Reshaping a minibinder against an actinomycete RNA-binding protein

The starting design is a helical minibinder of 84 residues that rests its third and fourth helices against an RNA-binding protein from Actinomycetota, possibly one domain of a larger chain. All structures and binding outcomes here come from computer prediction, and none has been measured.

Target sequence: MTRRRAPRPAAEAFRVARDRVAPKTGLAAVQAAWSEALGERLAAVAKPVSERAGTLTVECVDGVWAQELDLMQEQLLGRLREELGERAPQALKFRVGRGA

Starting binder: MSRRERRAAELFRRIKRLLERIMDPSDPDFQRLIRALEAIVSGGGSSEHWEEVFDLGLEIWERDDSEDGTELFRLVMRLFRVFQ

Here is the predicted structure of the unmutated complex.
């Protein structure tokens, strides 16, 4: 005895089901914790944009911010660890954002 | 006075001037930040002093709705570079 309704199979119905929001990656968790860990002011000038192999890429509003925040990696990573625990990135990479 | 010491003293003076615009010098957070910076600039600073400066700098910046808080944090980072 089947519990399944017999809906019309259609490529459109399949695409709609596939378009459901997938679970966020570790990047999304870091993005959500970014302001909590570092404050809204810092988040306004620097934002995480990608993560690969434990390294989080952070885009900054200009090169001075990118250079200076890079020097403070240990402090930034420490606050991220407090917020995220084992999900925190192991390293940060800083670069200038597209509009810089 | 060495070149590093002159630059550190100049940055410290600018930081203190900004702090005076942000908060009352009698504020415990003002006094804690200044003491930690004095230890760093005098050559007696430790990693604990830098952790305190960084944490206080972020907290002050978050509480301050002006560009002075942003500049304060940037000057702290520049001072850190002098000692790298």
């Amino acid at each position: 005895m089947t519990r399944r309704r017999a809906p019309r199979p259609a490529a459109e119905a399949f695409r709609v089901a596939r378009d459901r929001v997938a679970p966020k990656t570790g990047l999304a968790a870091v993005q959500a914790a970014w302001s909590e860990a570092l404050g809204e002011r810092l988040a306004a000038v620097a934002k995480p944009v990608s993560e690969r192999a434990g390294t989080l890429t952070v885009e900054c509003v200009d090169g001075v911010w990118a250079q200076e925040l890079d020097l403070m990696q240990e402090q930034l990573l420490g606050r991220l660890r407090e917020e995220l625990g084992e999900r925190a990135p192991q390293a940060l990479k800083f670069r200038v954002g597209r509009g810089a | 006075m060495s070149r590093r010491e002159r630059r550190a003293a100049e940055l410290f003076r600018r930081i203190k001037r900004l702090l005076e615009r942000i908060m009352d010098p009698s504020d415990p957070d003002f006094q804690r930040l200044i003491r930690a910076l004095e230890a760093i600039v005098s050559g007696g600073g430790s990693s604990e002093h830098w952790e305190e400066v960084f944490d206080l700098g972020l907290e002050i910046w978050e509480r301050d709705d002006s560009e002075d808080g942003t500049e304060l944090f940037r000057l702290v980072m520049r001072l850190f570079r002098v000692f790298q």

The binder's Phe54, Leu58, Trp61, Phe73, Met77 and Phe80 cover a greasy patch that includes the target's Leu42, Trp65, Leu71, Met72 and Leu76. Around it, charged side chains meet the target's Arg41, Glu68 and Arg79. Each new design makes replacements in the best design so far and is compared with it.

The first design changes glutamate 62 to asparagine, threonine 70 to valine and arginine 74 to glutamine. Glu62 hydrogen bonds to the target backbone at Glu40 and Arg41, Thr70 touches the target's Trp65, and Arg74 lies against its Val64 and Trp65. Computed binding goes down, and the start is kept. The binder has no reliable placement, so the cause is unclear.

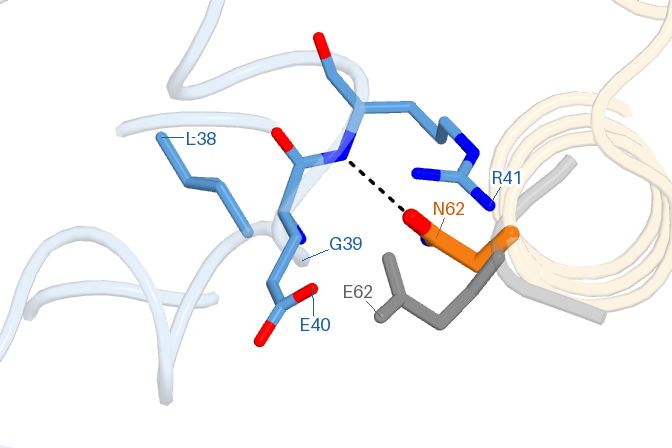
Glutamate 62 to asparagine near target Glu40 and Arg41, with the old side chain gray, the new one orange and target residues blue. Each close-up shows one of several predicted models, with close polar atoms joined by dashes; only those that persist from model to model count as bonds in the text.

Next come aspartate 55 to leucine, leucine 58 to arginine, methionine 77 to phenylalanine and arginine 81 to methionine. Asp55 pairs with the target's Arg79, Leu58 touches its Leu42 and Arg79, Met77 sits among its Trp65, Glu68, Leu69 and Met72, and Arg81 meets its Leu71. The calculation strongly disfavors the set, which is dropped. The pose is uncertain, but trading a salt bridge for a positive charge beside Arg79 could be costly.

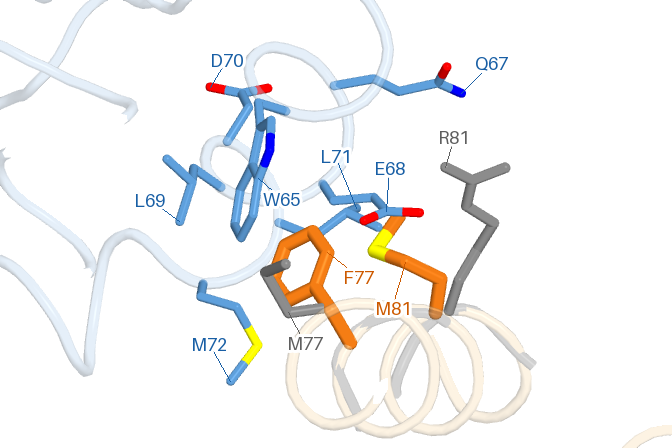
Methionine 77 to phenylalanine and arginine 81 to methionine, overlaid on the earlier pose near target Trp65, Leu71 and Met72.

Another design tries threonine 70 to glutamine, methionine 77 to valine and phenylalanine 80 to methionine, where the old side chains span the target's Trp65 to Met72. These are predicted to be tolerated, without gain, so the start stays. Gln70 still touches Trp65, Val77 keeps only Glu68 and Met72, and Met80 holds Met72 but loses Leu71. This stretch seems to allow some trimming.

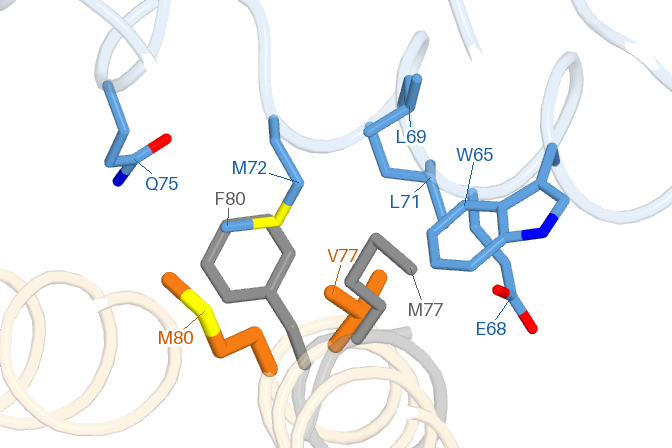
Methionine 77 to valine and phenylalanine 80 to methionine beside target Glu68, Leu71 and Met72.

Glutamate 62 to arginine, aspartate 65 to valine and arginine 81 to serine alter both acids that meet the target's Arg41, plus a contact with its Leu71. Computed binding falls sharply, and the design is set aside. No dependable pose emerges, though Arg62 would probably repel Arg41 and cannot accept hydrogen bonds as glutamate does.

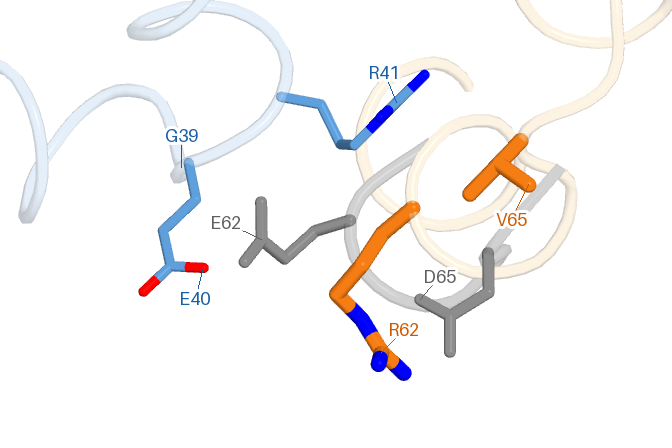
Glutamate 62 to arginine and aspartate 65 to valine near target Glu40 and Arg41.

The next replacements are glutamate 62 to tyrosine, arginine 74 to threonine and arginine 78 to asparagine. The old residues engage, respectively, the target's backbone at Glu40 and Arg41, its Val64 and Trp65, and its Glu68 through a salt bridge. The combination is predicted to be very damaging and is discarded. It finds no settled position, perhaps because polar anchors on both helices go at once.

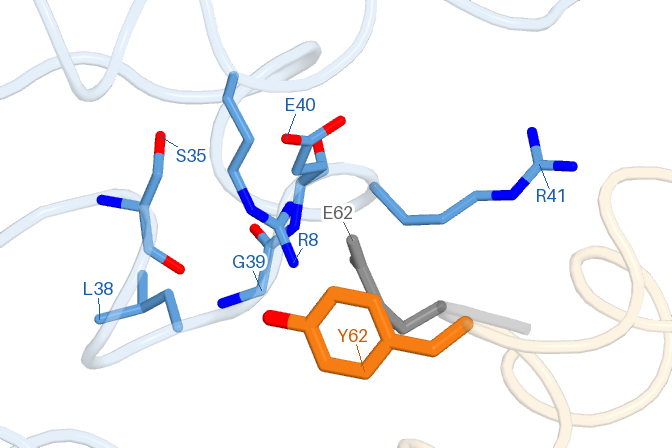
Glutamate 62 to tyrosine beside target Leu38 through Arg41.

Now glutamate 51 to serine joins aspartate 55 to asparagine, glutamate 62 to asparagine and arginine 81 to lysine. Glu51 has no steady partner, while the others meet the target's Arg79, Gly39 to Arg41, and Leu71. The calculation favors this, making it the best design so far. Ser51 grazes the target's Gln75, Asn55 hydrogen bonds to Arg79, Asn62 keeps the backbone bonds and Lys81 stays on Leu71. These contacts hardly explain the gain, but they show that positions 55 and 62 can work uncharged, and suggest that Asn62 alone did not sink the first design.

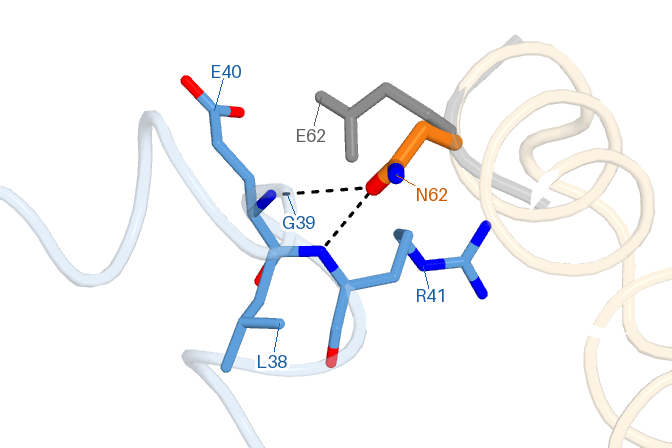
Glutamate 62 to asparagine beside target Gly39, Glu40 and Arg41.

From there, a design makes phenylalanine 54 to glycine, tryptophan 61 to tyrosine and asparagine 62 to glycine. Phe54 nestles among the target's Met72, Gln75, Leu76 and Arg79, Trp61 covers its Arg41, Leu42 and Trp65, and Asn62 holds its backbone. This is computed to be highly unfavorable and goes no further. The binder cannot be placed reliably; the glycines remove contacting side chains and may also loosen the helix.

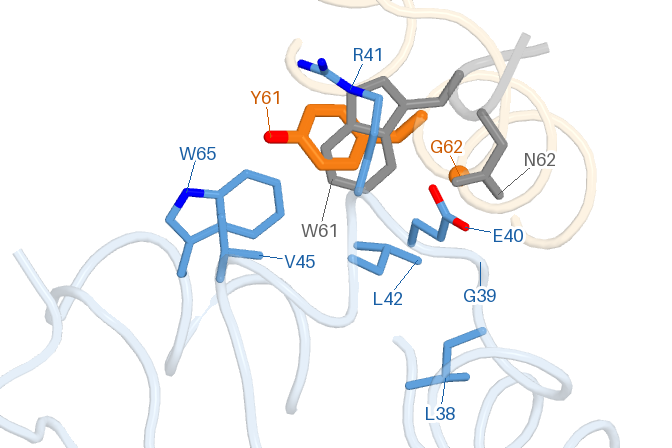
Tryptophan 61 to tyrosine and asparagine 62 to glycine near target Arg41, Leu42 and Trp65.

Phenylalanine 54 to tryptophan, asparagine 55 to aspartate and phenylalanine 80 to methionine revise contacts along the target's Leu71 to Arg79. Computed binding goes down, so none is kept. Asp55 regains its salt bridge, but Trp54 misses Arg79, and the binder's Leu58 loses both Leu42 and Arg79. The larger ring may lever its neighbor away, though it is not tested alone.

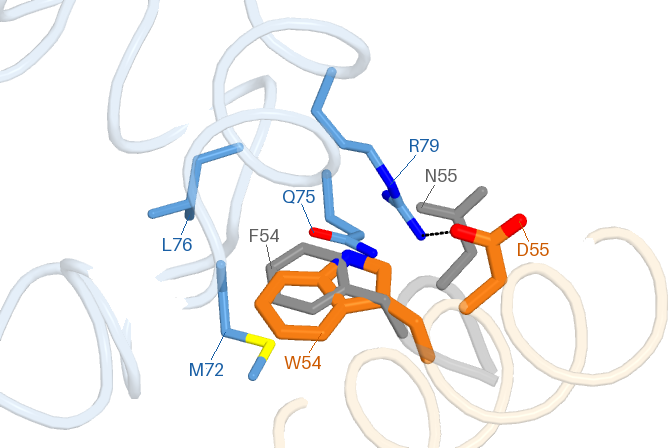
Phenylalanine 54 to tryptophan and asparagine 55 to aspartate beside target Met72, Leu76 and Arg79.

Then come tryptophan 61 to isoleucine, arginine 74 to lysine and methionine 77 to lysine. All the old residues touch the target's Trp65, and Arg74 now also pairs with its Glu68. The design is heavily disfavored by the calculation and left behind. Its pose is unresolved, but losing a ring and putting charge on the greasy patch are plausible causes.

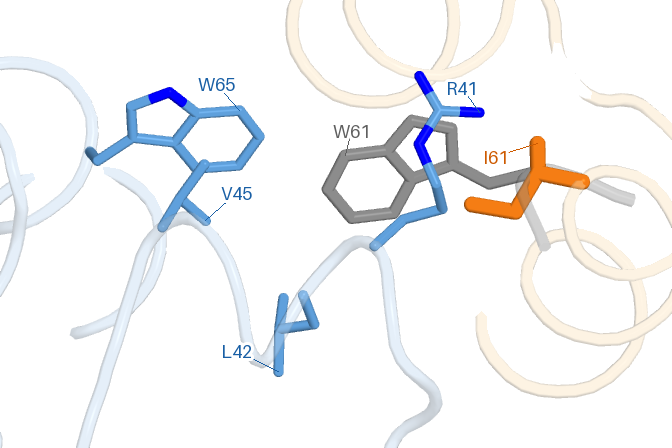
Tryptophan 61 to isoleucine, overlaid on the earlier pose near target Arg41, Leu42 and Trp65.

Phenylalanine 54 to asparagine, arginine 74 to leucine and methionine 77 to histidine replace both a partner of the target's Glu68 and the nonpolar cover on its Met72. Computed binding drops steeply, and the set is not retained. With no trustworthy pose, one can only suspect that polar groups at 54 and 77 suit that surface poorly.

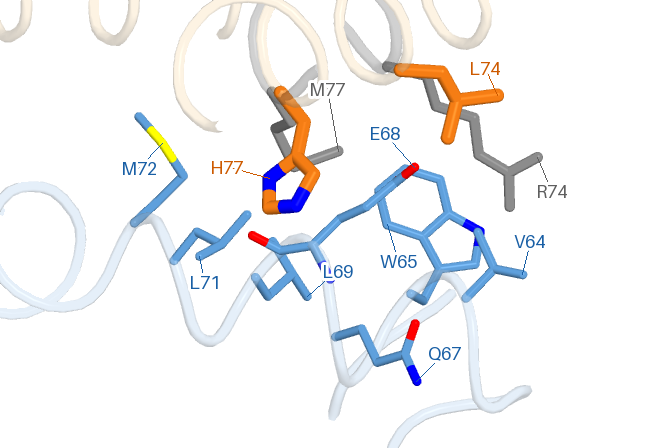
Methionine 77 to histidine and arginine 74 to leucine, overlaid on the earlier pose near target Trp65, Glu68 and Met72.

The following design has serine 47 to arginine, tryptophan 61 to phenylalanine and asparagine 62 to aspartate. Ser47 has no lasting contact, while Trp61 and Asn62 both engage the target's Arg41 and its neighbors. It is predicted to be advantageous and becomes the best design so far. Arg47 brushes the target's Glu74, Phe61 keeps the tryptophan's partners, and Asp62 preserves the backbone bonds. A smaller ring seems sufficient, and a negative charge may suit backbone NH groups beside an arginine.

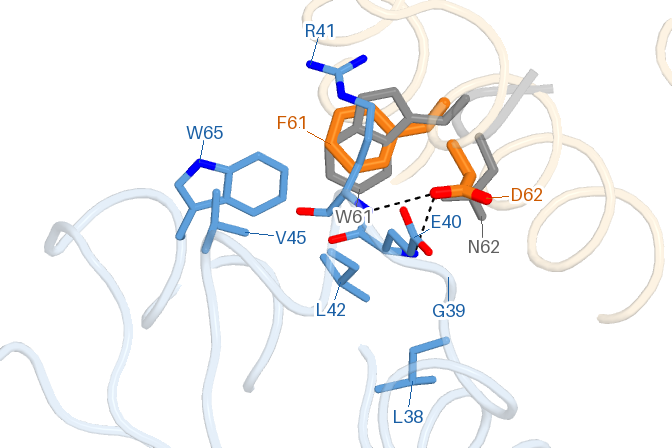
Tryptophan 61 to phenylalanine and asparagine 62 to aspartate near target Glu40, Arg41, Leu42 and Trp65.

Next are leucine 58 to methionine, phenylalanine 61 to glutamate, aspartate 64 to isoleucine and phenylalanine 73 to threonine. Leu58 touches the target's Leu38, Leu42 and Arg79, both rings touch its Trp65, and Asp64 makes a backbone hydrogen bond with its Arg41. The predicted damage is severe, and the design is abandoned. No clear binding mode remains, possibly because Trp65 loses its aromatic neighbors.

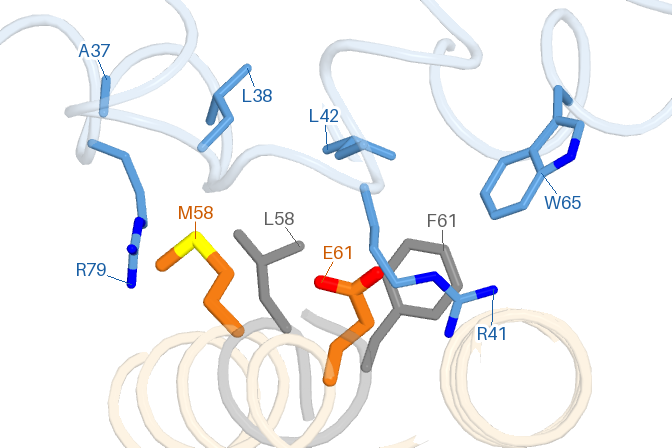
Leucine 58 to methionine and phenylalanine 61 to glutamate, overlaid on the earlier pose near target Leu42, Trp65 and Arg79.

Arginine 4 to glutamine, aspartate 65 to glycine and glutamine 84 to leucine follow. The binder's Arg4 has no steady contact, its Asp65 forms a salt bridge with the target's Arg41, and its Gln84 skims the target's Leu71. Computed binding goes up, and all are carried forward. Gln4 stays out of contact, Gly65 only grazes Arg41, and Leu84 settles against Leu71. The salt bridge appears dispensable here; the gain may come from the leucine pairing or a more relaxed loop.

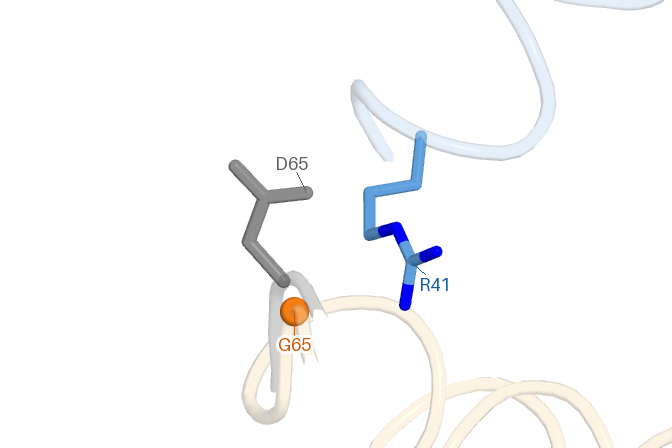
Aspartate 65 to glycine beside target Arg41.

Another design makes serine 46 to threonine, glutamate 59 to aspartate and glycine 69 to serine. Of the old residues, only Glu59 has a steady partner, forming a salt bridge with the target's Arg79. This is computed to be favorable and takes over as the best design so far. Thr46 makes no regular contact, Asp59 keeps the bridge, and Ser69 hydrogen bonds to the target's Arg41 as the binder's Asp64 lets go. The new hydroxyl may hold that arginine better, although its effect is not isolated.

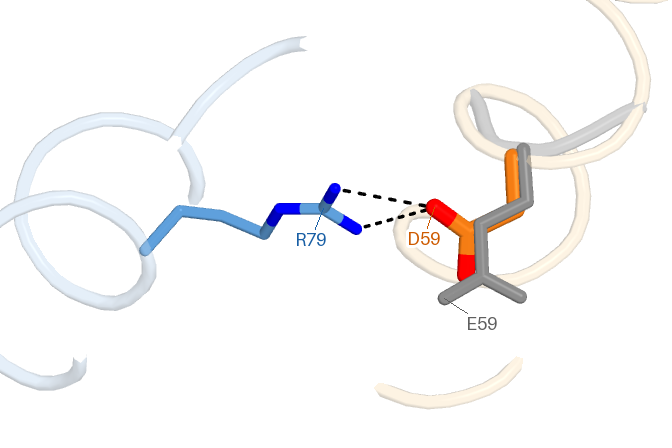
Glutamate 59 to aspartate beside target Arg79.

Leucine 18 to valine, arginine 63 to glutamate and aspartate 68 to asparagine all replace binder residues with no consistent target contact. The calculation strongly disfavors them, and they are dropped. The new residues make no steady contact either, yet the binder shifts: Phe54 leaves the target's Leu76, Leu58 its Leu38, and Phe80 its Met72, while other contacts form. An indirect effect on the binder's fold or charge is possible.

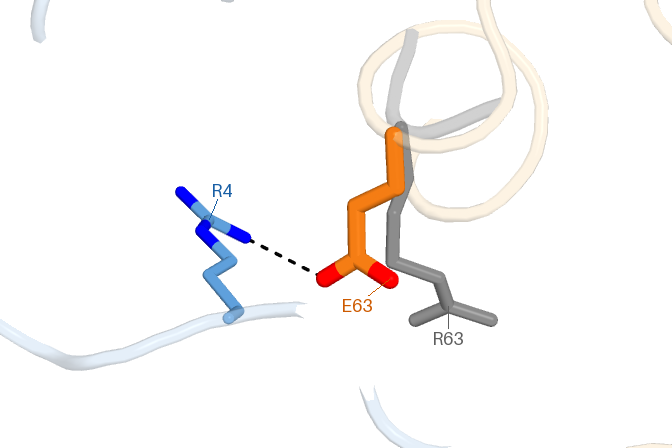
Arginine 63 to glutamate with target Arg4, the old binder overlaid on the new pose.

Now come leucine 58 to methionine, aspartate 62 to asparagine and phenylalanine 80 to tyrosine. The old residues meet, respectively, the target's Leu38, Leu42 and Arg79, its Gly39 to Arg41, and its Met72 and Gln75. Computed binding declines greatly, so none is adopted. Asn62 still bonds to the target backbone, but Met58 loses Leu38, Tyr80 trades Gln75 for Leu71, and the binder's Phe61, Ser69 and Thr70 lose their hydrogen bonds to Arg41. That disrupted network may be the cost.

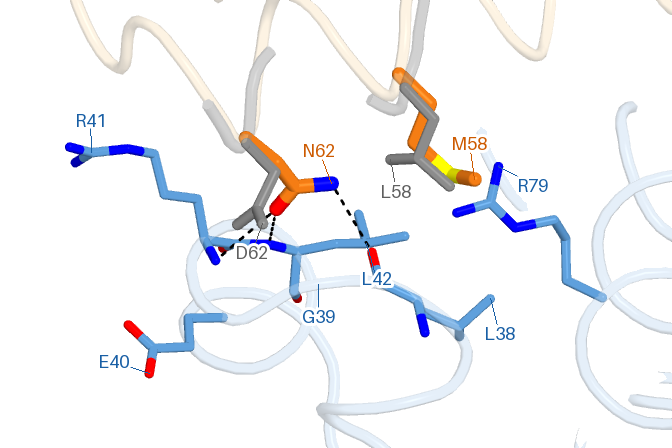
Aspartate 62 to asparagine and leucine 58 to methionine near target Leu38, Arg41, Leu42 and Arg79.

Leucine 58 to isoleucine, phenylalanine 73 to tryptophan and lysine 81 to glutamate change contacts with the target's Leu38, Leu42 and Arg79, its Trp65, and its Leu71, respectively. This is computed to be very unfavorable and is not kept. Trp73 reaches further, touching the target's Leu42 and Met72 and hydrogen bonding to its Glu68. However, Ile58 loses Leu38, Glu81 leaves Leu71, and the binder's Ser69 and Thr70 release Arg41. The bulkier ring may gain its contacts at the expense of the surrounding fit.

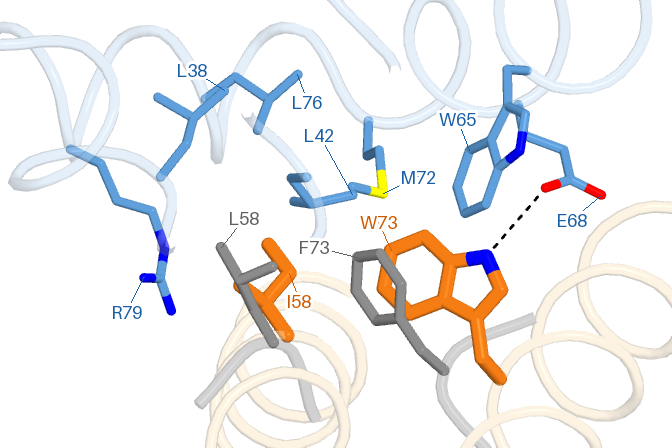
Leucine 58 to isoleucine and phenylalanine 73 to tryptophan near target Leu42, Trp65, Glu68 and Met72.

The overall best is the design that added Thr46, Asp59 and Ser69. It has a confidently modelled interface and far better predicted binding than the start.

Final binder: MSRQERRAAELFRRIKRLLERIMDPSDPDFQRLIRALEAIVSGGGTREHWSEVFNLGLDIFDRDGSEDSTELFRLVMRLFKVFL

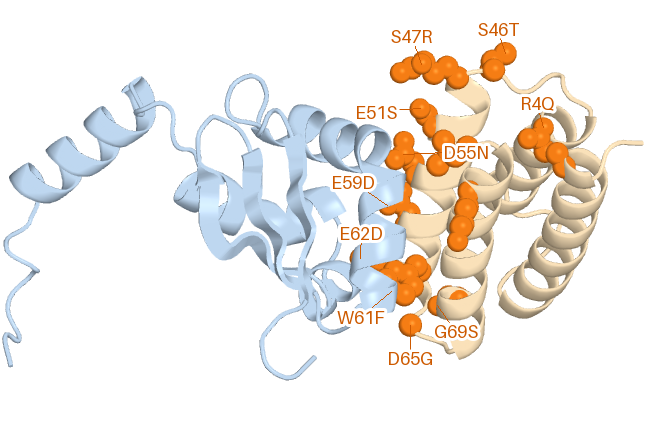
The final complex, with the target pale blue, the binder pale orange and side chains that differ from the start as orange spheres.

The predictions favor a nonpolar center of moderate bulk: Phe54 against the target's Met72 and Leu76, Leu58 against its Leu38 and Leu42, and Phe61 and Phe73 against its Trp65. Binder positions 77 and 80 suit hydrophobic side chains over the target's Met72, with some freedom in size, while Lys81 and Leu84 cover its Leu71.

At the rim, they favor a short hydrogen bond acceptor at binder position 62, aspartate in the best design, for the target backbone at Glu40 and Arg41. The binder's Ser69 and Thr70 hold the target's Arg41, Asn55 and Asp59 meet its Arg79, and Arg74 pairs with its Glu68.

The calculations disfavor designs with charged or polar groups in the center, tryptophan at 54 or 73, arginine, tyrosine or glycine at 62, or any of the substitutes tried for Leu58. Because replacements always came in groups, these are patterns to be cautious about, and no single residue's effect is established.